The starting design is an 85-residue helical minibinder, modelled against a SatD family protein from Longimonas sp. (possibly a single domain of it).

Target sequence: MLHLCAVLTGDVIQSEAGATTGPIAEHLHAAHERVQPAYAEAAPHPISVFRGDSWQLVVTNPAYALHIAVAFRVAVRRHAQRDTRVAIAVDTVDALDTTQVTQSTGPAFKRSGEMLDTLEKPYRMRCVVPESAPHAVGLAASALTDMADHLATHWTDAQAQAIHLNLTARAMNRTVSQRELAEQWHPQAVSQQAFSKHLQHAHWQRLEDALERYQALLSNTIPISI

Starting binder: MQELIDRAARFDPEARESLERHLAWYEKQRRQLDEAGASKEEREEIRAWARDLFDKLRAHFLKKHPGNEDAREVFAEIHRRLFDN

The two are predicted to dock like this:
């Protein structure tokens, strides 16, 4: 079946953060398990982890690609104490089995891999859309992704945790208070006021706007499965 | 058009599903262009994209069903109705 999907391909950044325990691949699987329930319909397939620190996700509803990319970056920060690079390619895939995603071929896989290989500072995350798509769609998707990348790249650990908790709750369509999220803080609860400040300093409103506009853009301009 | 979609289902249920999705999408795009009073250039940009997507759809299913004359006829007629007039 021909699908327009987003393929997310990335690799973990070997930052100078303290030593992580255990293999990076185990942390990538843990990060995915943490975020997958929030995006199960848009990305029902397991993460592929390879070469120890590289990974790939297929997102069958590309309108959620930027949501998932940001959610995964902050989950990787939580589980591996490191950020990850992410190349997002919205394009066709040659085969997609909803029960099993193999190492399939197609422009989305090829373009995400090539883009990751050429991704240069200051960017840790970038997005491309099909070459035949209207020029304005590509410009808008890229600009929204560049903004989300800028925010995510500059988060402190505390800001990234606030985003992780808040974004996961919203993506699961749960009505939870900031006090409730503050109680979930690792390693121990913080006050609602401290949680709110972390979220504000992370620029949650600007991130939310970028994610919603990206979702609206792709939902309106790309033929998406369901 | 529904006859063509039904014929697609006979050689591949996934072809019907893909056609239904892309046809609905293209109709929505044309309606939005009309409502916006879109320029000739904007309309042509969407038409060119739709043509590319339907060409890829055709290539995919013809490769999946090599030598299937019914598949060839269905996709040729869809292309003609959407893009040749």
């Amino acid at each position: 079946m021909l699908h327009l999907c987003a393929v997310l391909t990335g690799d973990v950044i070997q930052s100078e953060a303290g030593a992580t325990t255990g293999p990076i691949a185990e942390h990538l699987h843990a990060a995915h398990e943490r975020v997958q329930p929030a995006y199960a319909e848009a990305a029902p397939h397991p993460i592929s982890v390879f070469r120890g620190d590289s990974w790939q996700l297929v997102v069958t509803n590309p309108a959620y690609a930027l949501h998932i990319a940001v959610a995964f970056r902050v989950a990787v920060r939580r589980h591996a104490q490191r950020d990850t690079r992410v190349a997002i390619a919205v394009d066709t895939v040659d085969a997609l089995d909803t029960t099993q995603v193999t190492q399939s071929t197609g422009p989305a896989f090829k373009r995400s891999g090539e883009m990751l290989d050429t991704l240069e500072k200051p960017y840790r995350m970038r997005c491309v859309v099909p070459e035949s798509a209207p020029h304005a769609v590509g410009l808008a998707a890229s600009a929204l992704t560049d903004m989300a990348d800028h925010l995510a790249t500059h988060w402190t650990d505390a800001q990234a945790q606030a985003i992780h908790l808040n974004l996961t709750a919203r993506a699961m369509n749960r009505t939870v208070s900031q006090r409730e999220l503050a109680e979930q803080w690792h390693p121990q609860a913080v006050s609602q006021q401290a949680f709110s400040k972390h979220l504000q300093h992370a620029h949650w409103q600007r991130l939310e706007d970028a994610l919603e506009r990206y979702q609206a853009l792709l939902s309106n301009t790309i033929p998406i499965s369901i | 058009m529904q006859e063509l979609i039904d014929r697609a289902a006979r050689f591949d249920p996934e072809a019907r599903e893909s056609l239904e999705r892309h046809l609905a999408w293209y109709e929505k795009q044309r309606r939005q262009l009309d409502e916006a009073g879109a320029s000739k250039e904007e309309r042509e940009e969407i038409r060119a994209w739709a043509r590319d997507l339907f060409d890829k759809l055709r290539a995919h299913f013809l490769k999946k069903h090599p030598g299937n004359e019914d598949a060839r006829e269905v996709f040729a007629e869809i292309h003609r109705r959407l893009f040749d007039n």

All structures here, and the binding outcomes judged from them, are computed rather than measured.

The binder meets the target with helices 2 and 3. On helix 2, R21, H22, W25 and Q29 follow the target's C-terminal stretch from N220 to S225, while E14 touches target M1. On helix 3, E45, W49 and D52 face the target's S132 to H135 segment, and L53, L57 and H60 cover its nonpolar N-terminal residues M1, L2 and L4. Below, residues belong to the binder unless marked as the target's, and the parent is the best design so far.

## Mutant 1

With K28Q/E45V, computed binding goes down. On helix 3, valine still rests against target P134 but lacks glutamate's hydrogen bond to the backbone of target H135, and W49 loses target I222. K28 only grazes the target to begin with, so the swap at 45 is the likelier cause. The starting design remains the parent.

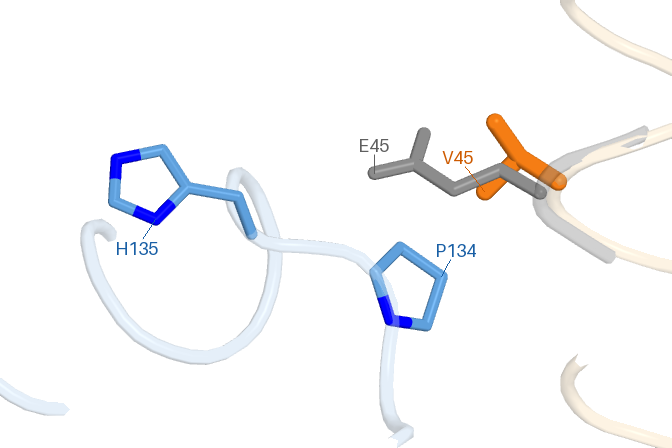
E45V beside target P134 and H135, with the old side chain in gray, the new one in orange and target residues in blue. Here and below, any dashes link polar atoms that lie close in one sampled model; the description keeps to bonds found in a majority of the models.

## Mutant 2

R21S/E45L/L57V sends computed binding sharply down. Leucine at 45 holds neither target P134 nor H135. Serine at 21 trades contact with target S225 for a hydrogen bond to the backbone of target I224, and V57 still meets target L2. The loss at 45 is a plausible cause, though the swaps cannot be separated. None is kept.

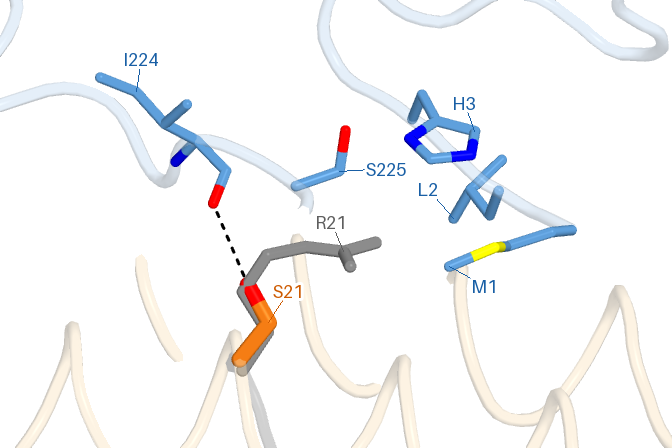
R21S with target M1, L2, H3, I224 and S225.

## Mutant 3

E17W/R21L/F61I leaves computed binding about level, and the parent stands. Neither W17 nor I61 makes lasting contact with the target. Leucine at 21 only brushes target S225, where arginine lay against it, while K28 gains a hydrogen bond to the backbone of target S219. The arginine's contact seems dispensable, or easily offset.

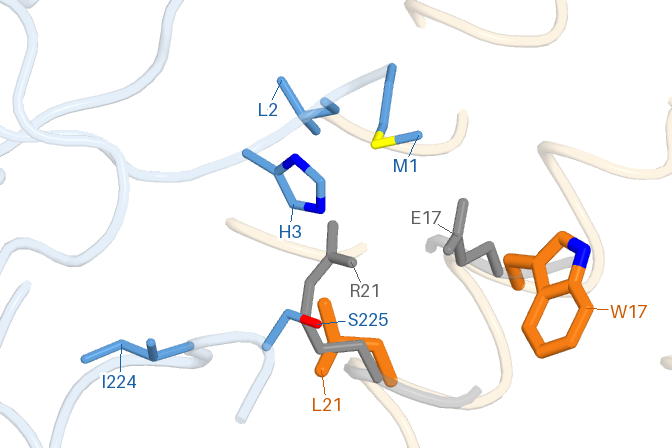
R21L and E17W near target M1, L2, H3, I224 and S225.

## Mutant 4

After E14R/D52N/L53F, computed binding falls steeply, and the swaps are dropped. In the parent, E14 touches target M1, D52 hydrogen-bonds to target S132, and L53 fits against target L4 and P223. The mutant cannot be placed reliably, so its contacts are unknown. A phenyl ring may crowd the leucine's site, but either charge change could also matter.

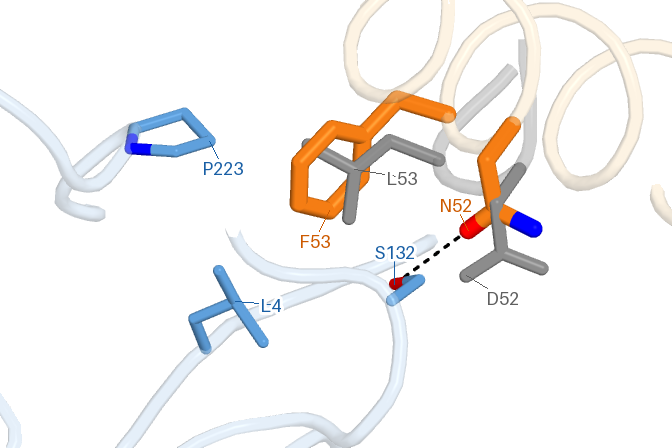
L53F and D52N with target L4, S132 and P223.

## Mutant 5

Computed binding goes up with K56R/H60M, which becomes the parent. Lysine at 56, on helix 3, hardly reaches the target. Arginine lies against target L2, forms a salt bridge with target D91 and hydrogen-bonds to target T92. Its broad, charged tip can serve several polar partners at once, which probably explains the gain. M60 may contribute too: it keeps histidine's contacts with target M1 and L2 using a more hydrophobic side chain.

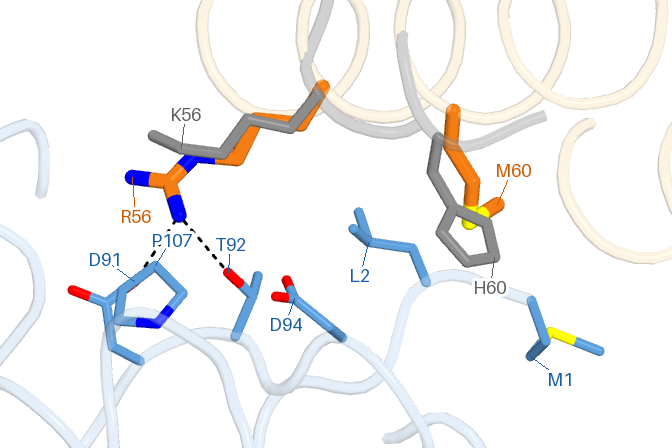
K56R and H60M among target M1, L2, D91, T92, D94 and P107.

## Mutant 6

E14Q/R21K/R56P takes computed binding far down and is discarded. Proline gives up the arginine's contacts with target L2, D91 and T92. It also lacks a backbone NH, so it may distort helix 3. The other swaps look milder: K21 still meets target S225, and Q14 loses only a faint touch on target M1.

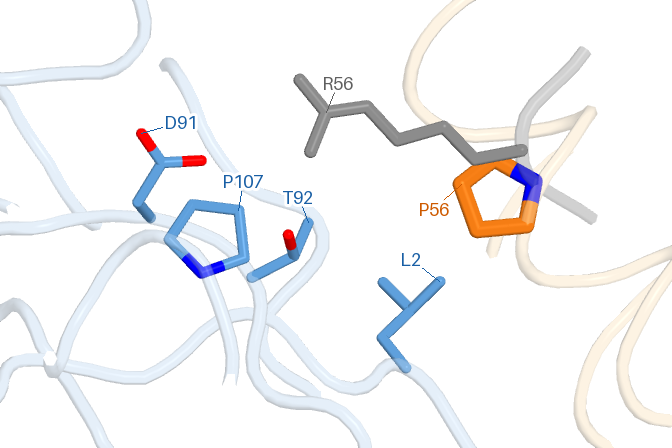
R56P facing target L2, D91, T92 and P107.

## Mutant 7

W25I/E45P brings a large drop in computed binding, so the parent stays. Isoleucine sits against target N220, T221 and P223, but cannot replace the hydrogen bond that this parent's W25 makes to the backbone of target T221. Proline keeps target P134, loses the bond to target H135 and may strain helix 3. Either swap could be responsible.

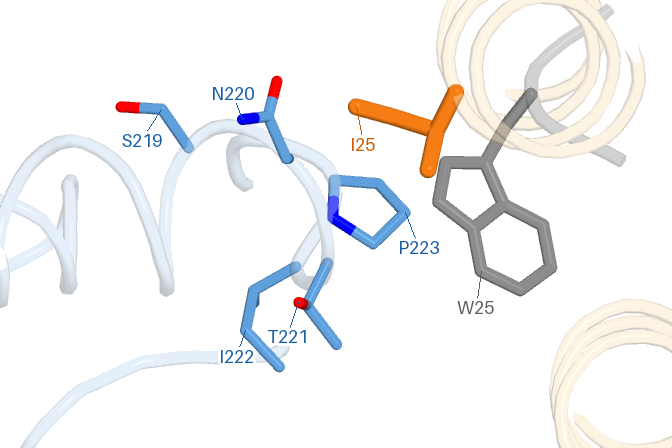
W25I along target S219 to P223.

## Mutant 8

With E17Y/E45M/R56Y, computed binding goes down heavily, and nothing carries forward. No dependable arrangement of the complex emerges. E17 is marginal in the parent, whereas E45 bonds to target H135 and R56 pairs with target D91, so replacing those two charged residues is the more likely problem.

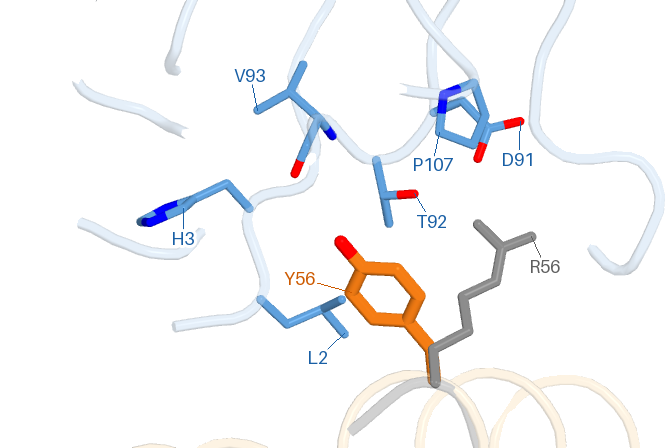
R56Y laid onto the parent's pose, near target L2, D91, T92 and P107.

## Mutant 9

E17R/E45L/R56A also lowers computed binding greatly and is set aside. The binder's placement is again uncertain. On chemical grounds, alanine has neither the reach nor the charge to pair with target D91, and a leucine side chain offers no hydrogen bond to target H135.

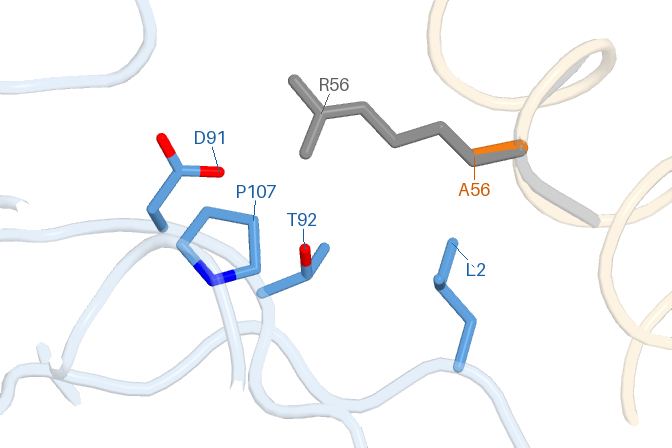
R56A laid onto the parent's pose, with target L2, D91, T92 and P107.

## Mutant 10

R21K/I46W raises computed binding, and both swaps join the parent. On helix 3, isoleucine at 46 only skims target P134, while the larger tryptophan settles against target P134 and T221. On helix 2, lysine meets target M1 and I226 in place of S225. Target I226 also gains a backbone hydrogen bond with S18 and contact with L53. The benefit could come from the ring's added coverage, the closer hold on the target's tail, or both.

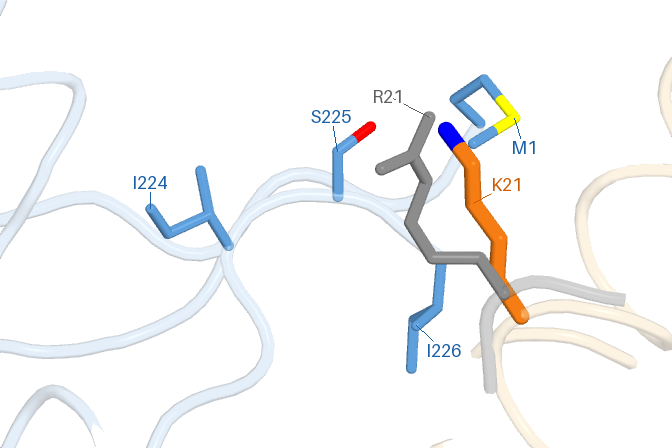
R21K beside target M1, I224, S225 and I226.

## Mutant 11

Computed binding goes far down with S18Y/E45T/L57G, leaving the parent in place. Tyrosine touches target L2 and I226 but forfeits serine's hydrogen bond to the latter's backbone. Threonine keeps target P134 without the bond to target H135. Position 57 makes little contact either way, although glycine may loosen helix 3. All three changes could contribute.

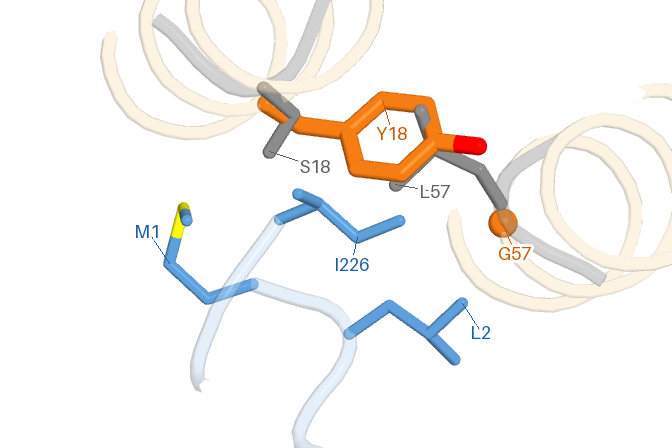
S18Y and L57G with target M1, L2 and I226.

## Mutant 12

E17F/W49L moves computed binding down and is not kept. The parent's W49 spreads over target L4, P130, S132, A133, P134, T221 and I222, and hydrogen-bonds to the backbone of target T221. Leucine reaches only target S132 to P134, and W25 takes over the bond. Since position 17 touches target M1 before and after, the smaller footprint at 49 probably accounts for the decline.

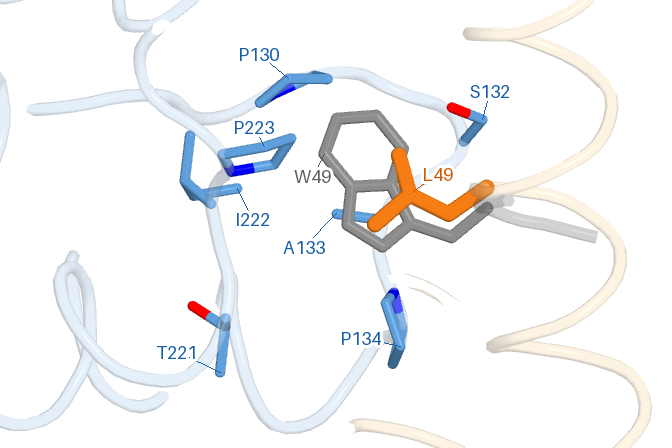
W49L between target P130, S132 to P134 and T221 to P223.

## Mutant 13

With W49F/L57Q/I78V, computed binding goes up, and all three swaps carry forward. Unlike leucine, phenylalanine retains target P130 and I222 along with S132 to P134. W25 again picks up the backbone of target T221, and W46 reaches target V137. Position 57 still only grazes the target, and position 78, on helix 4, has no lasting contact. A smaller aromatic ring may fill the site while leaving its neighbours room, though the other swaps could act through the fold.

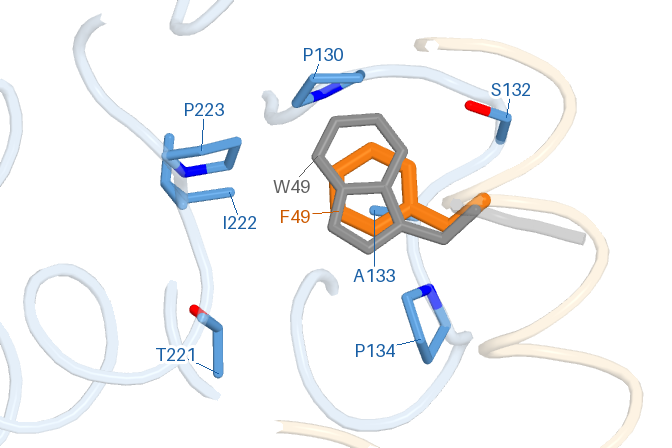
W49F with target P130, S132 to P134 and T221 to P223.

## Mutant 14

E45T/F61Y drives computed binding steeply down, and the parent is retained. Threonine only brushes target P134, and tyrosine loses F61's slight touch on target M1. On helix 2, E14 and S18 lose their hydrogen bonds to the backbones of target M1 and I226. This parent's E45 shows no steady bond to target H135, so that bond cannot explain every loss involving position 45. Glutamate's length or charge may matter as well.

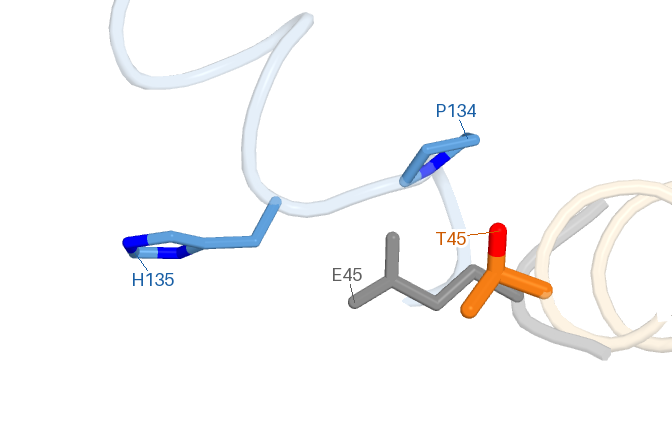
E45T next to target P134 and H135.

## Mutant 15

Computed binding holds roughly steady with K21R/K28L, so neither swap is adopted. Arginine keeps target M1 and I226 and adds hydrogen bonding to target S225, while leucine loses K28's light contact with target S219 and N220. The extra bonds bring no clear net benefit, perhaps because they merely replace bonds to water.

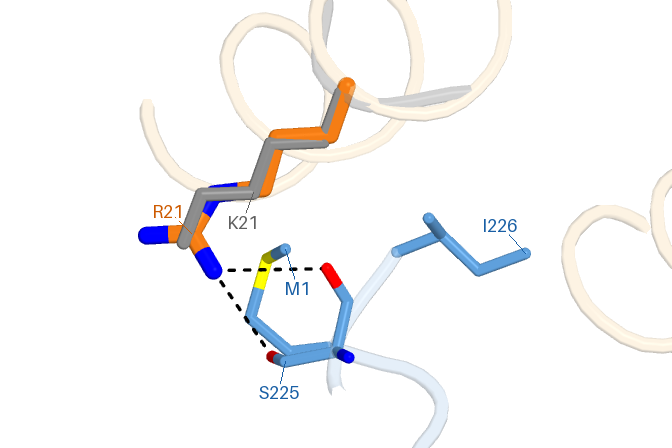
K21R near target M1, S225 and I226.

## Mutant 16

H22K/Q57F lowers computed binding and is left behind. Histidine at 22 rests on target I226, whereas lysine meets target L2. S18 and L53 also let go of target I226, and K21 loses target M1, though F61 gains it. F57 scarcely reaches target L2. A looser hold on the target's last residue is a reasonable explanation.

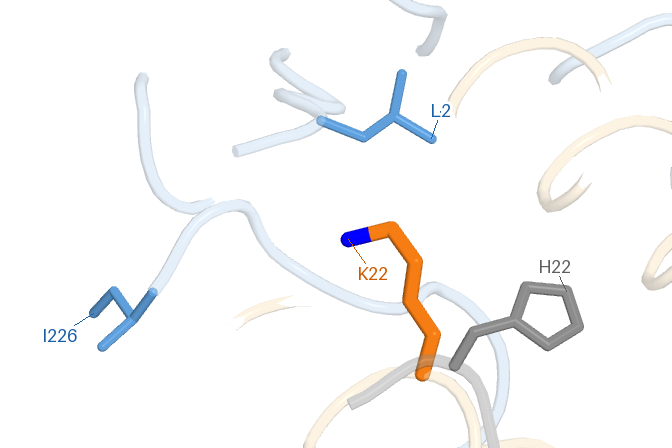
H22K with target L2 and I226.

## Mutant 17

With E14N/F49W, computed binding goes down, and the parent stays. The shorter asparagine loses E14's hydrogen bond to the backbone of target M1 and most of its contact there. Tryptophan regains target L4 and T221, but bonds to the latter's backbone at W25's expense. This agrees with a preference for phenylalanine at 49, although the loss at 14 could explain it too.

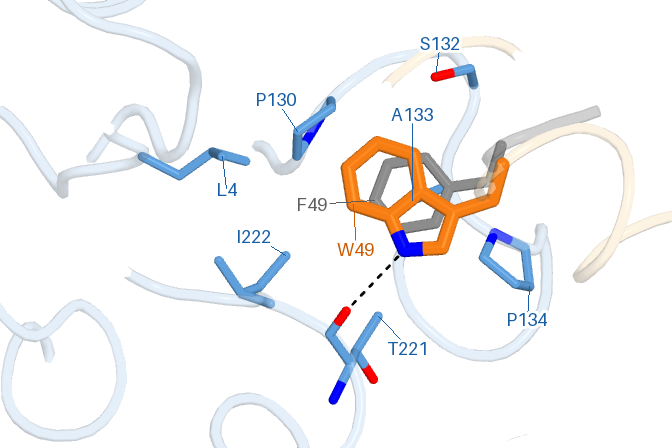
F49W among target L4, P130, S132 to P134, T221 and I222.

## The resulting design

The best design is mutant 13, which differs from the start by R21K/I46W/W49F/K56R/L57Q/H60M/I78V. Its computed binding is far above the starting design's, and its interface is predicted with confidence.

Final binder: MQELIDRAARFDPEARESLEKHLAWYEKQRRQLDEAGASKEEREEWRAFARDLFDRQRAMFLKKHPGNEDAREVFAEVHRRLFDN

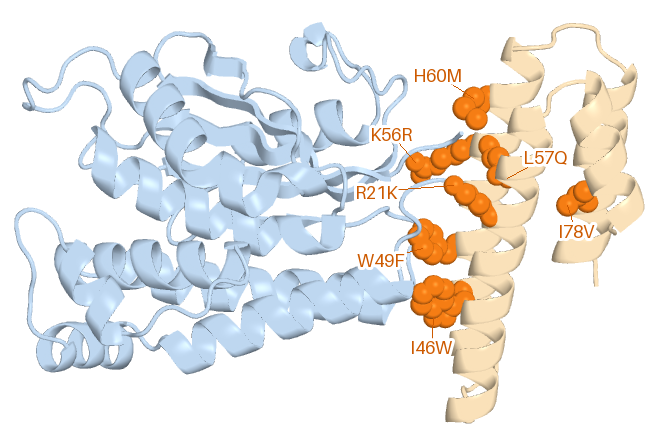
The whole final complex, with the target in pale blue, the binder in pale orange and side chains that differ from the start as orange spheres.

## What the predictions favor

Because every mutant combines swaps, preferences at single positions are inferences. On helix 3, the predictions favor aromatic rings around target P134: tryptophan at 46, reaching target V137 and T221, and phenylalanine at 49, spanning target P130 and I222. They favor arginine at 56 for target L2, D91 and T92, and glutamate at 45, where every mutant with a replacement has lower computed binding. D52 supplies a hydrogen bond to target S132, while nonpolar L53 and M60 cover the target's N-terminal residues.

On helix 2, the favored side chains can hydrogen-bond to the target's backbone: E14 to target M1, S18 to target I226, W25 to target T221 and Q29 to target N220. H22 helps hold target I226, and either lysine or arginine appears to serve at 21.

The predictions argue against proline or glycine within helix 3, leucine at 49, replacing E45 or R56, and trading the hydrogen bonds at 18 and 25 for nonpolar contact alone. Extra bulk at 53 also deserves caution.